# A nanobody against an Acidimicrobiia DNA starvation/stationary phase protection protein

Target sequence: MSESDAAATTEVGGYRLQLTLVDLIDLTLQTQHVRWNLVDEESLRTQLDDFDALVRAGSDSVAGRLRELGVPPDGRIGTAYQDLLFEPLPPGPLDASRALTAFSHRLTQFGRRMSESMQILEESDPESRGVLLALHGEITQWTDRLAVGS

Starting nanobody (VHH): QVQLVESVGGLVQPGDSLRLSCAASGPISRIPLMAWFRQVPGKEREFVSHIFYNGKAYYADSVEGRFTISRDSAKRTVYLQMNTLAPEDTAAYYCAAQLRVEGNLYRPEYYDSWGQGTLVTVSS

Modelled complex:
Amino acid sequence: MSESDAAATTEVGGYRLQLTLVDLIDLTLQTQHVRWNLVDEESLRTQLDDFDALVRAGSDSVAGRLRELGVPPDGRIGTAYQDLLFEPLPPGPLDASRALTAFSHRLTQFGRRMSESMQILEESDPESRGVLLALHGEITQWTDRLAVGS
Amino acid sequence: QVQLVESVGGLVQPGDSLRLSCAASGPISRIPLMAWFRQVPGKEREFVSHIFYNGKAYYADSVEGRFTISRDSAKRTVYLQMNTLAPEDTAAYYCAAQLRVEGNLYRPEYYDSWGQGTLVTVSS
Repeated sequence: MSESDAAATTEVGGYRLQLTLVDLIDLTLQTQHVRWNLVDEESLRTQLDDFDALVRAGSDSVAGRLRELGVPPDGRIGTAYQDLLFEPLPPGPLDASRALTAFSHRLTQFGRRMSESMQILEESDPESRGVLLALHGEITQWTDRLAVGS
Repeated sequence: QVQLVESVGGLVQPGDSLRLSCAASGPISRIPLMAWFRQVPGKEREFVSHIFYNGKAYYADSVEGRFTISRDSAKRTVYLQMNTLAPEDTAAYYCAAQLRVEGNLYRPEYYDSWGQGTLVTVSS
């Protein structure tokens, strides 16, 4: 692997991790929106609080890896807006069925983008791939606990 | 699909400067990686420079210090400022883009979209 290949490897990992960070920022905001507008479902609100904590920890892990690469994490909303993956949620009020359907769709999209990034990073940046793999596993576990409500 | 259109090149004297631009259009808000390659007839396209989403720029050894890649704030137009041009810089210059930011980005086969190319001739 040449020195120029190493430089390209850093920017590949940096871009893929930054896209995941954008997605996590958006998920944090969408989680808050659902939580504020959910009608008569305290159990789901509690599960969304757990998800918010998971997404925040994931954001820290992704940002930490970006820093290790020498790529400053960009958490500003204006930057995130330029690369958004998810469609806006409907305004409230939201019942649990609509909230779960919309959330499930977004988590599928998120999983697909993480899988694409992991595929790209497999040879070039296996450490960054490892961060995404761990996050993907945690999201899947959380989603599986919600499958009964769909 | 991203479409790329380079500015008109030119015929210049050794030591002259020339600025190329490349405008991207299509259904994407910004391009995370834009590049310049060049090709002398009978040879393979060779890397000149590229610029990433975060503004970091990299150059082939043969042009470093003489050429500068830059982009506009909307990240849809890339520029190549070519200073201290020499006859060895005579080539067709191609703008390229890669939307996934993957693979060996110094190699032309890893780029998804290409301009038509523009000829730069540095006379002897």

The target was the DNA starvation/stationary phase protection protein of an Acidimicrobiia bacterium. The site was mostly helical, comprising an N-terminal stretch with E11, V12, Y15 and R16, flanked by patches around D83 and E116. In the starting nanobody, CDR1 reached target Y15, Q82 and D83, CDR2 gathered around target E11 and Y15, and CDR3 spanned the surface from target S4 to I120.

All structures and binding outcomes described here came from computation, and none was measured. Residues are numbered sequentially along each chain, without an antibody numbering scheme.

## Polar side chains in CDR2 and CDR3

Trial 1 made the substitution N104K in CDR3, where the asparagine only grazed target D5. The change was predicted to weaken binding, so the starting design remained the running best. The variant could not be placed reliably on the target. Lysine might seem a natural partner for a nearby aspartate, and the contacts did not explain the result.

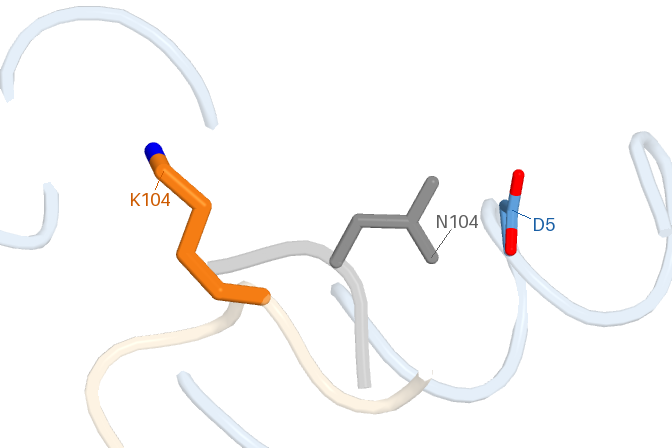
N104K beside target D5, with the old side chain in gray, the new one in orange and the target residue in blue. The close-ups each come from a single predicted structure, whose polar contacts are dashed; the description keeps to bonds found in a majority of the models.

Trial 2 tested N54L in CDR2, replacing an asparagine that hydrogen-bonded to target E11. The modelled interaction got much weaker, and the substitution was dropped. No dependable binding pose emerged. In the starting arrangement, position 54 probably needed a polar group to face the carboxylate, and leucine offers none.

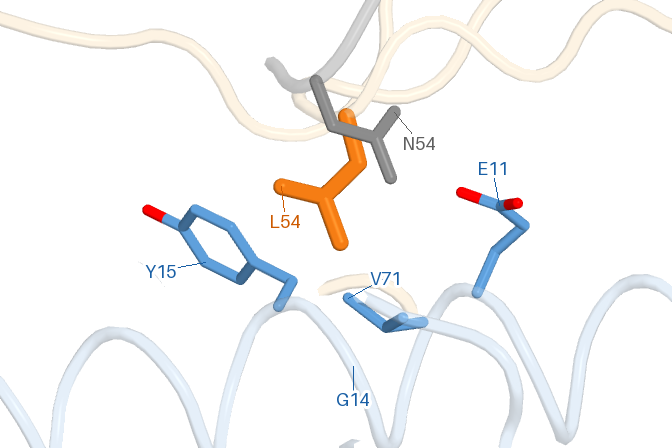
N54L with target E11, G14, Y15 and V71.

In trial 3, E102L replaced a CDR3 glutamate that lay against target I120. This variant was expected to be a weaker binder than the starting design and was set aside. Its position on the target was uncertain, leaving it unclear why a hydrophobic side chain did not suit a spot beside isoleucine.

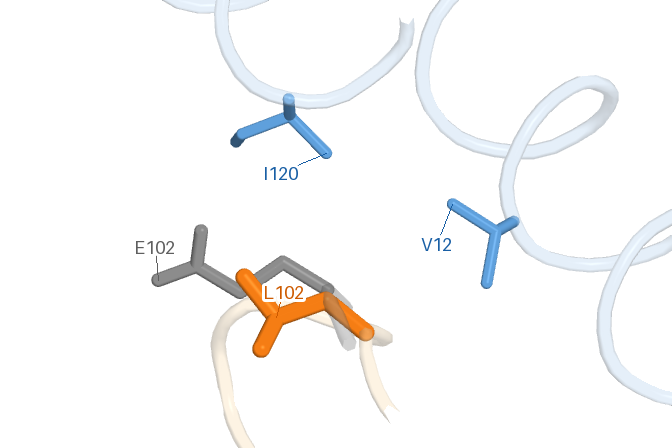
E102L with target V12 and I120.

## The helix face around target E11, Y15 and R16

Trial 4 introduced P32E in CDR1, where the proline rested on target Y15. It was predicted to improve binding and became the running best. The glutamate kept the Y15 contact and formed a salt bridge with target R16, a plausible source of the gain.

The pose also shifted. Binder R30 gained a hydrogen bond to target Y15 while approaching the like charge of target R113, and binder H50 gained one to target E11. Binder S29 and Y53 lost their hydrogen bonds to the target backbone. The benefit may therefore have reflected the whole rearrangement.

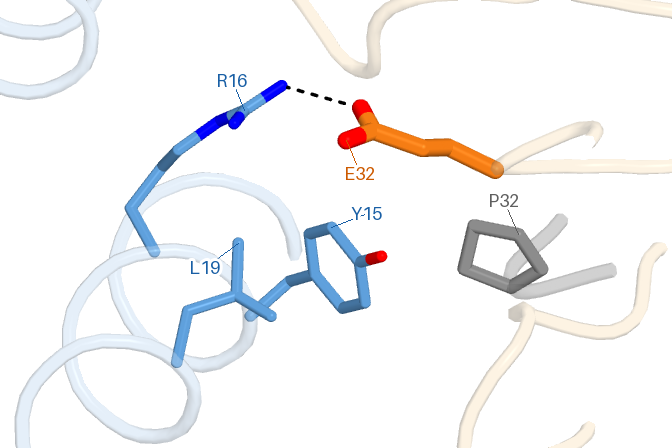
P32E with target Y15, R16 and L19.

Trial 5 combined F52Y/Y106R. Binder F52 had packed against target E11 and Y15, while binder Y106 lay along target S4, A7, A8 and E11 and hydrogen-bonded to E11. Together the substitutions were predicted to impair binding, and neither was kept.

The new Y52 added a hydrogen bond to target E11 and R106 formed a salt bridge with it, but R106 covered less of the helix. Among other changes, binder E32 lost its salt bridge to target R16, and binder D61 came close to the like-charged target E3. These costs may have outweighed the new bonds, although the effects of the two substitutions could not be separated.

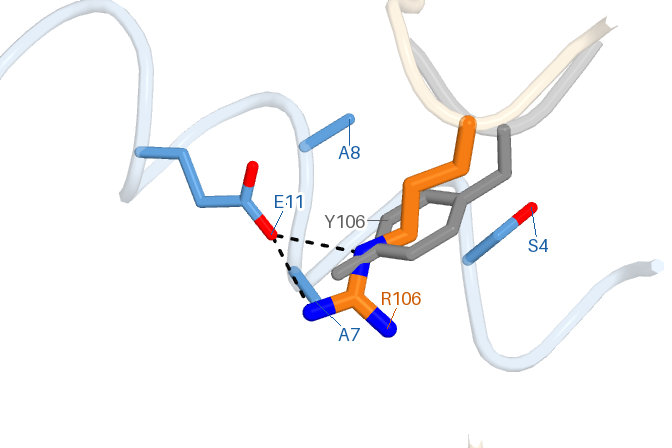
Y106R with target S4, A7, A8 and E11.

Trial 6 used Y58G to remove a CDR2 ring that leaned on target E11. The modelled interaction got weaker, so the tyrosine stayed. Glycine made no consistent target contact, and binder R30, F52 and Y53 each lost an interaction as well. The ring probably both covered the helix and helped hold the loops in place.

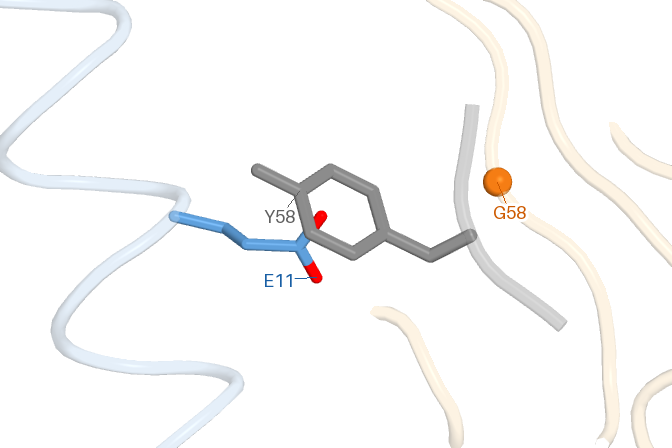
Y58G with target E11.

Trial 7 made N54L on the P32E background, where the asparagine now sat against target Y15. The substitution was predicted to strengthen binding, making P32E/N54L the running best. Leucine packed against target Y15, Q18 and L19. The contrast with trial 2 probably arose from the shifted pose, which had moved position 54 from a carboxylate to a surface that suited a nonpolar side chain.

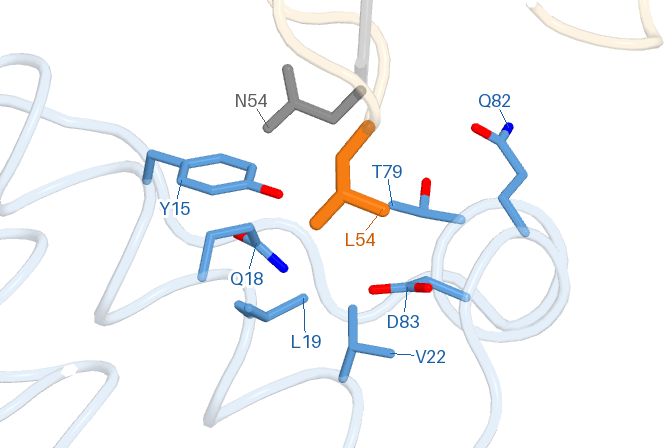
N54L with target Y15, Q18, L19 and surrounding residues.

## The patch at target E116 and the neighboring helix face

Trial 8 placed R100W in CDR3, where the arginine packed against target E116 and formed a salt bridge with it. The result was expected to be a weaker binder, and R100 was retained. Tryptophan touched both E116 and I120 on the target, but the wider packing apparently did not make up for the lost charge pair.

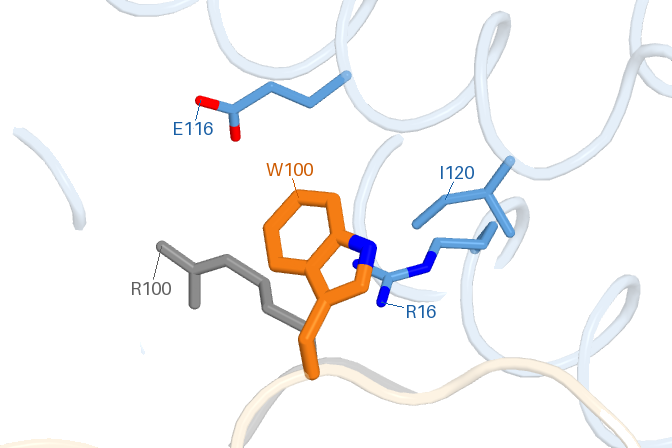
R100W with target R16, E116 and I120.

In trial 9, Y58R exchanged the tyrosine resting on target E11 for arginine. This was predicted to diminish binding and was not carried forward. Arginine still packed against E11 but formed no salt bridge. Elsewhere, binder K75 gained a hydrogen bond to the backbone of target Q82, and binder Y106 lost contact with target S4. Taken with Y58G, the result suggested that a flat, rigid ring suited position 58.

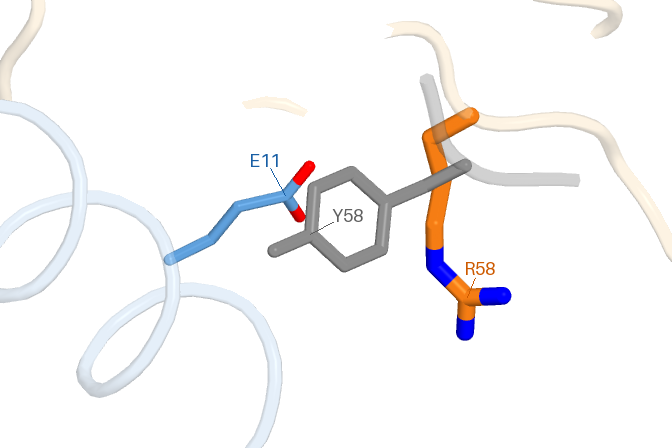
Y58R with target E11.

Trial 10 tested F52L, at a CDR2 phenylalanine in contact with target E11 and Y15. Predicted binding was about the same, and the running best kept F52. Leucine touched only Y15, while binder H50 and L105 picked up packing against target E11 amid other rearrangements. These residues may have compensated for the smaller side chain.

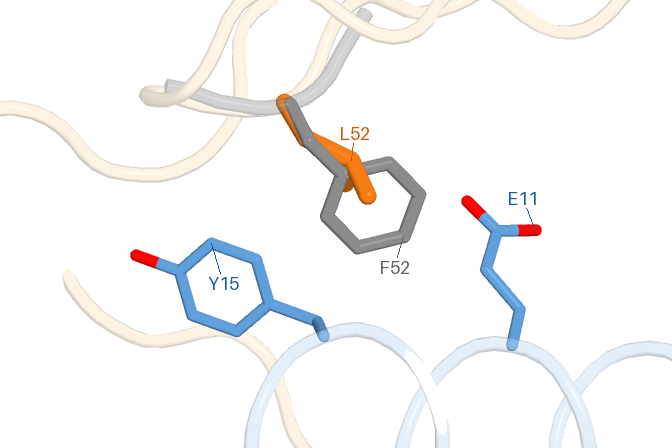
F52L with target E11 and Y15.

Trial 11 made E32Y. The glutamate had packed against target Y15, hydrogen-bonded to it and formed a salt bridge with target R16. The variant was expected to be a much weaker binder and was discarded. No trustworthy pose was found. Since glutamate outperformed both proline and tyrosine, its negative charge beside R16 probably mattered, though tyrosine's bulk may also have hurt.

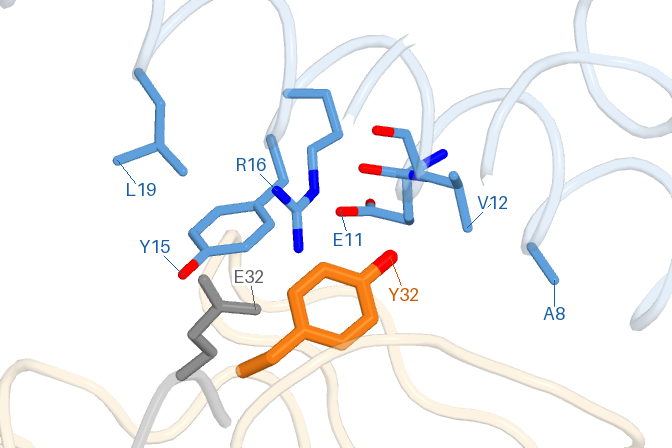
E32Y with target Y15, R16 and nearby helix residues.

Trial 12 paired V101D/G103S in CDR3. Binder V101 had nestled against target V12 and Y15, with its backbone hydrogen-bonded to target R16, while binder G103 only brushed target A8 and V12. The pair was predicted to impair binding severely, and the running best was unchanged. The complex could not be modelled with confidence. Placing a charge on a hydrophobic patch was a likely cost, but losing glycine's flexibility could also have disturbed the loop.

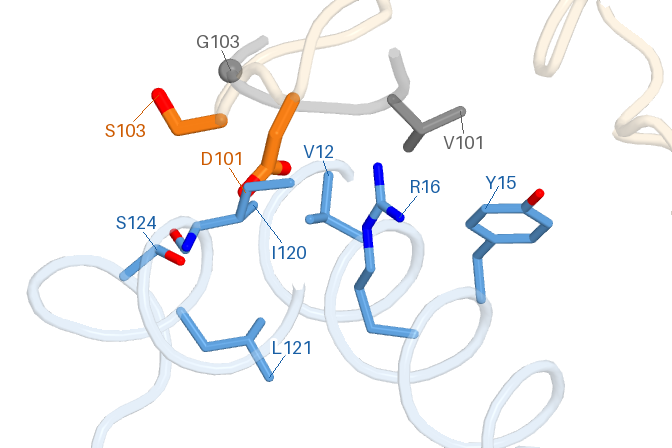
V101D/G103S laid onto the earlier design's pose, with target V12, Y15, R16, I120, L121 and S124.

## The aspartates at target positions 5 and 83

Trial 13 introduced R107L at a CDR3 arginine that formed a salt bridge with target D5. The modelled interaction was essentially unchanged, and R107 stayed. Leucine had no lasting contact with the target, so the bridge apparently contributed little, as is common for charge pairs exposed to water.

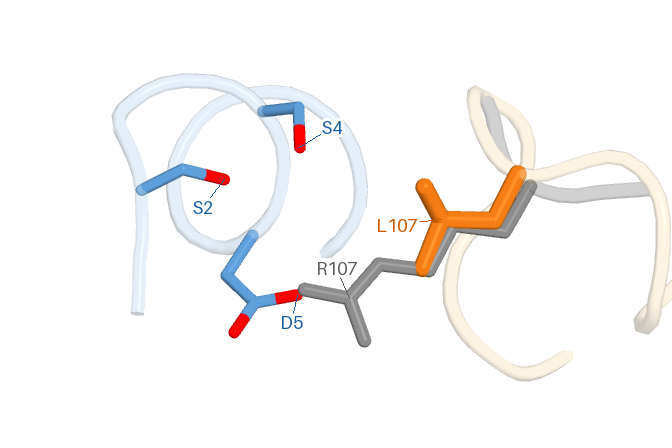
R107L with target S2, S4 and D5.

Trial 14 tested N104L, where the asparagine by now hydrogen-bonded to target D5 and touched target A8. It was predicted to boost binding and joined P32E/N54L in the running best. Leucine packed against D5, and neighboring binder L105 gained contact with A8. Better packing along the helix may have been worth more than the hydrogen bond. Lysine had not helped here in trial 1, but it was charged and was tested before the pose shifted.

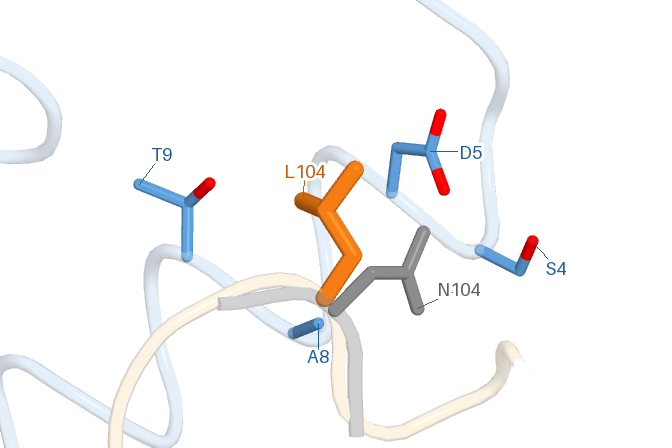
N104L with target S4, D5, A8 and T9.

Trial 15 combined Y53N/Y58F in CDR2. Binder Y53 had lain against target Y15 and D83, and binder Y58 against target E11. The modelled interaction got stronger, and both substitutions were kept.

The new N53 preserved the packing and added hydrogen bonds to target Y15 and D83, while F58 still rested on target E11. Binder R30 and E32 gave up their hydrogen bonds to Y15, binder F52 lost contact with E11, and E32 came near the like charge of target E116. A compact polar residue at 53 and a retained ring at 58 plausibly suited the site, but neither substitution was tested alone.

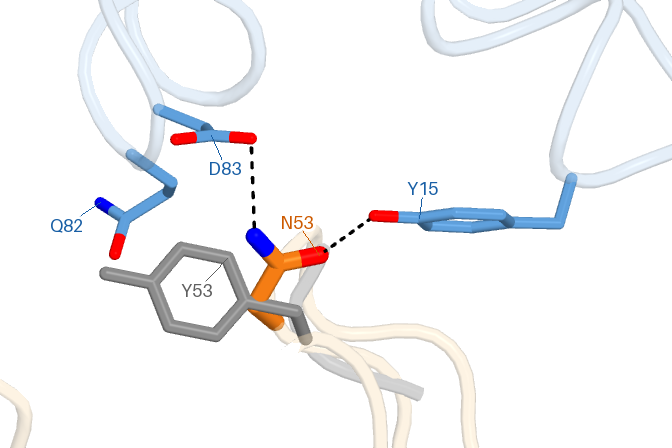
Y53N with target Y15, Q82 and D83.

## The interface as a whole

The best design overall carried P32E/Y53N/N54L/Y58F/N104L. It was expected to be a much stronger binder than the starting nanobody, and its interface was modelled with confidence.

Final sequence: QVQLVESVGGLVQPGDSLRLSCAASGPISRIELMAWFRQVPGKEREFVSHIFNLGKAFYADSVEGRFTISRDSAKRTVYLQMNTLAPEDTAAYYCAAQLRVEGLLYRPEYYDSWGQGTLVTVSS

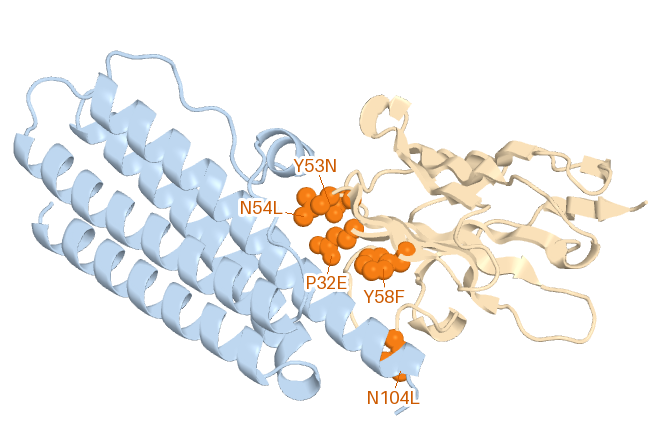
The whole final complex, with the target in pale blue, the binder in pale orange and the side chains that differ from the start as orange spheres.

The predictions favored a binder centered on target Y15 and R16. That meant glutamate at binder position 32 to pair with R16, a hydrophobic valine at 101 against target V12 and Y15, and, once E32 was present, leucine at 54 against target Y15, Q18 and L19. A small hydrogen-bonding residue at 53 was favored together with phenylalanine at 58. In CDR3, the preferred design had arginine at 100 for target E116, glutamate at 102 by target I120, and leucine at 104 and tyrosine at 106 along the start of the helix. Binder positions 52 and 107 tolerated leucine.

The predictions disfavored replacing the charged binder residues at 32, 100 or 102 with aromatic or hydrophobic ones, removing the ring at 58, and making the paired changes V101D/G103S or F52Y/Y106R. They also gave no support to adding positive charge simply because target D5 or E11 lay nearby, since every variant that did so was expected to bind more weakly.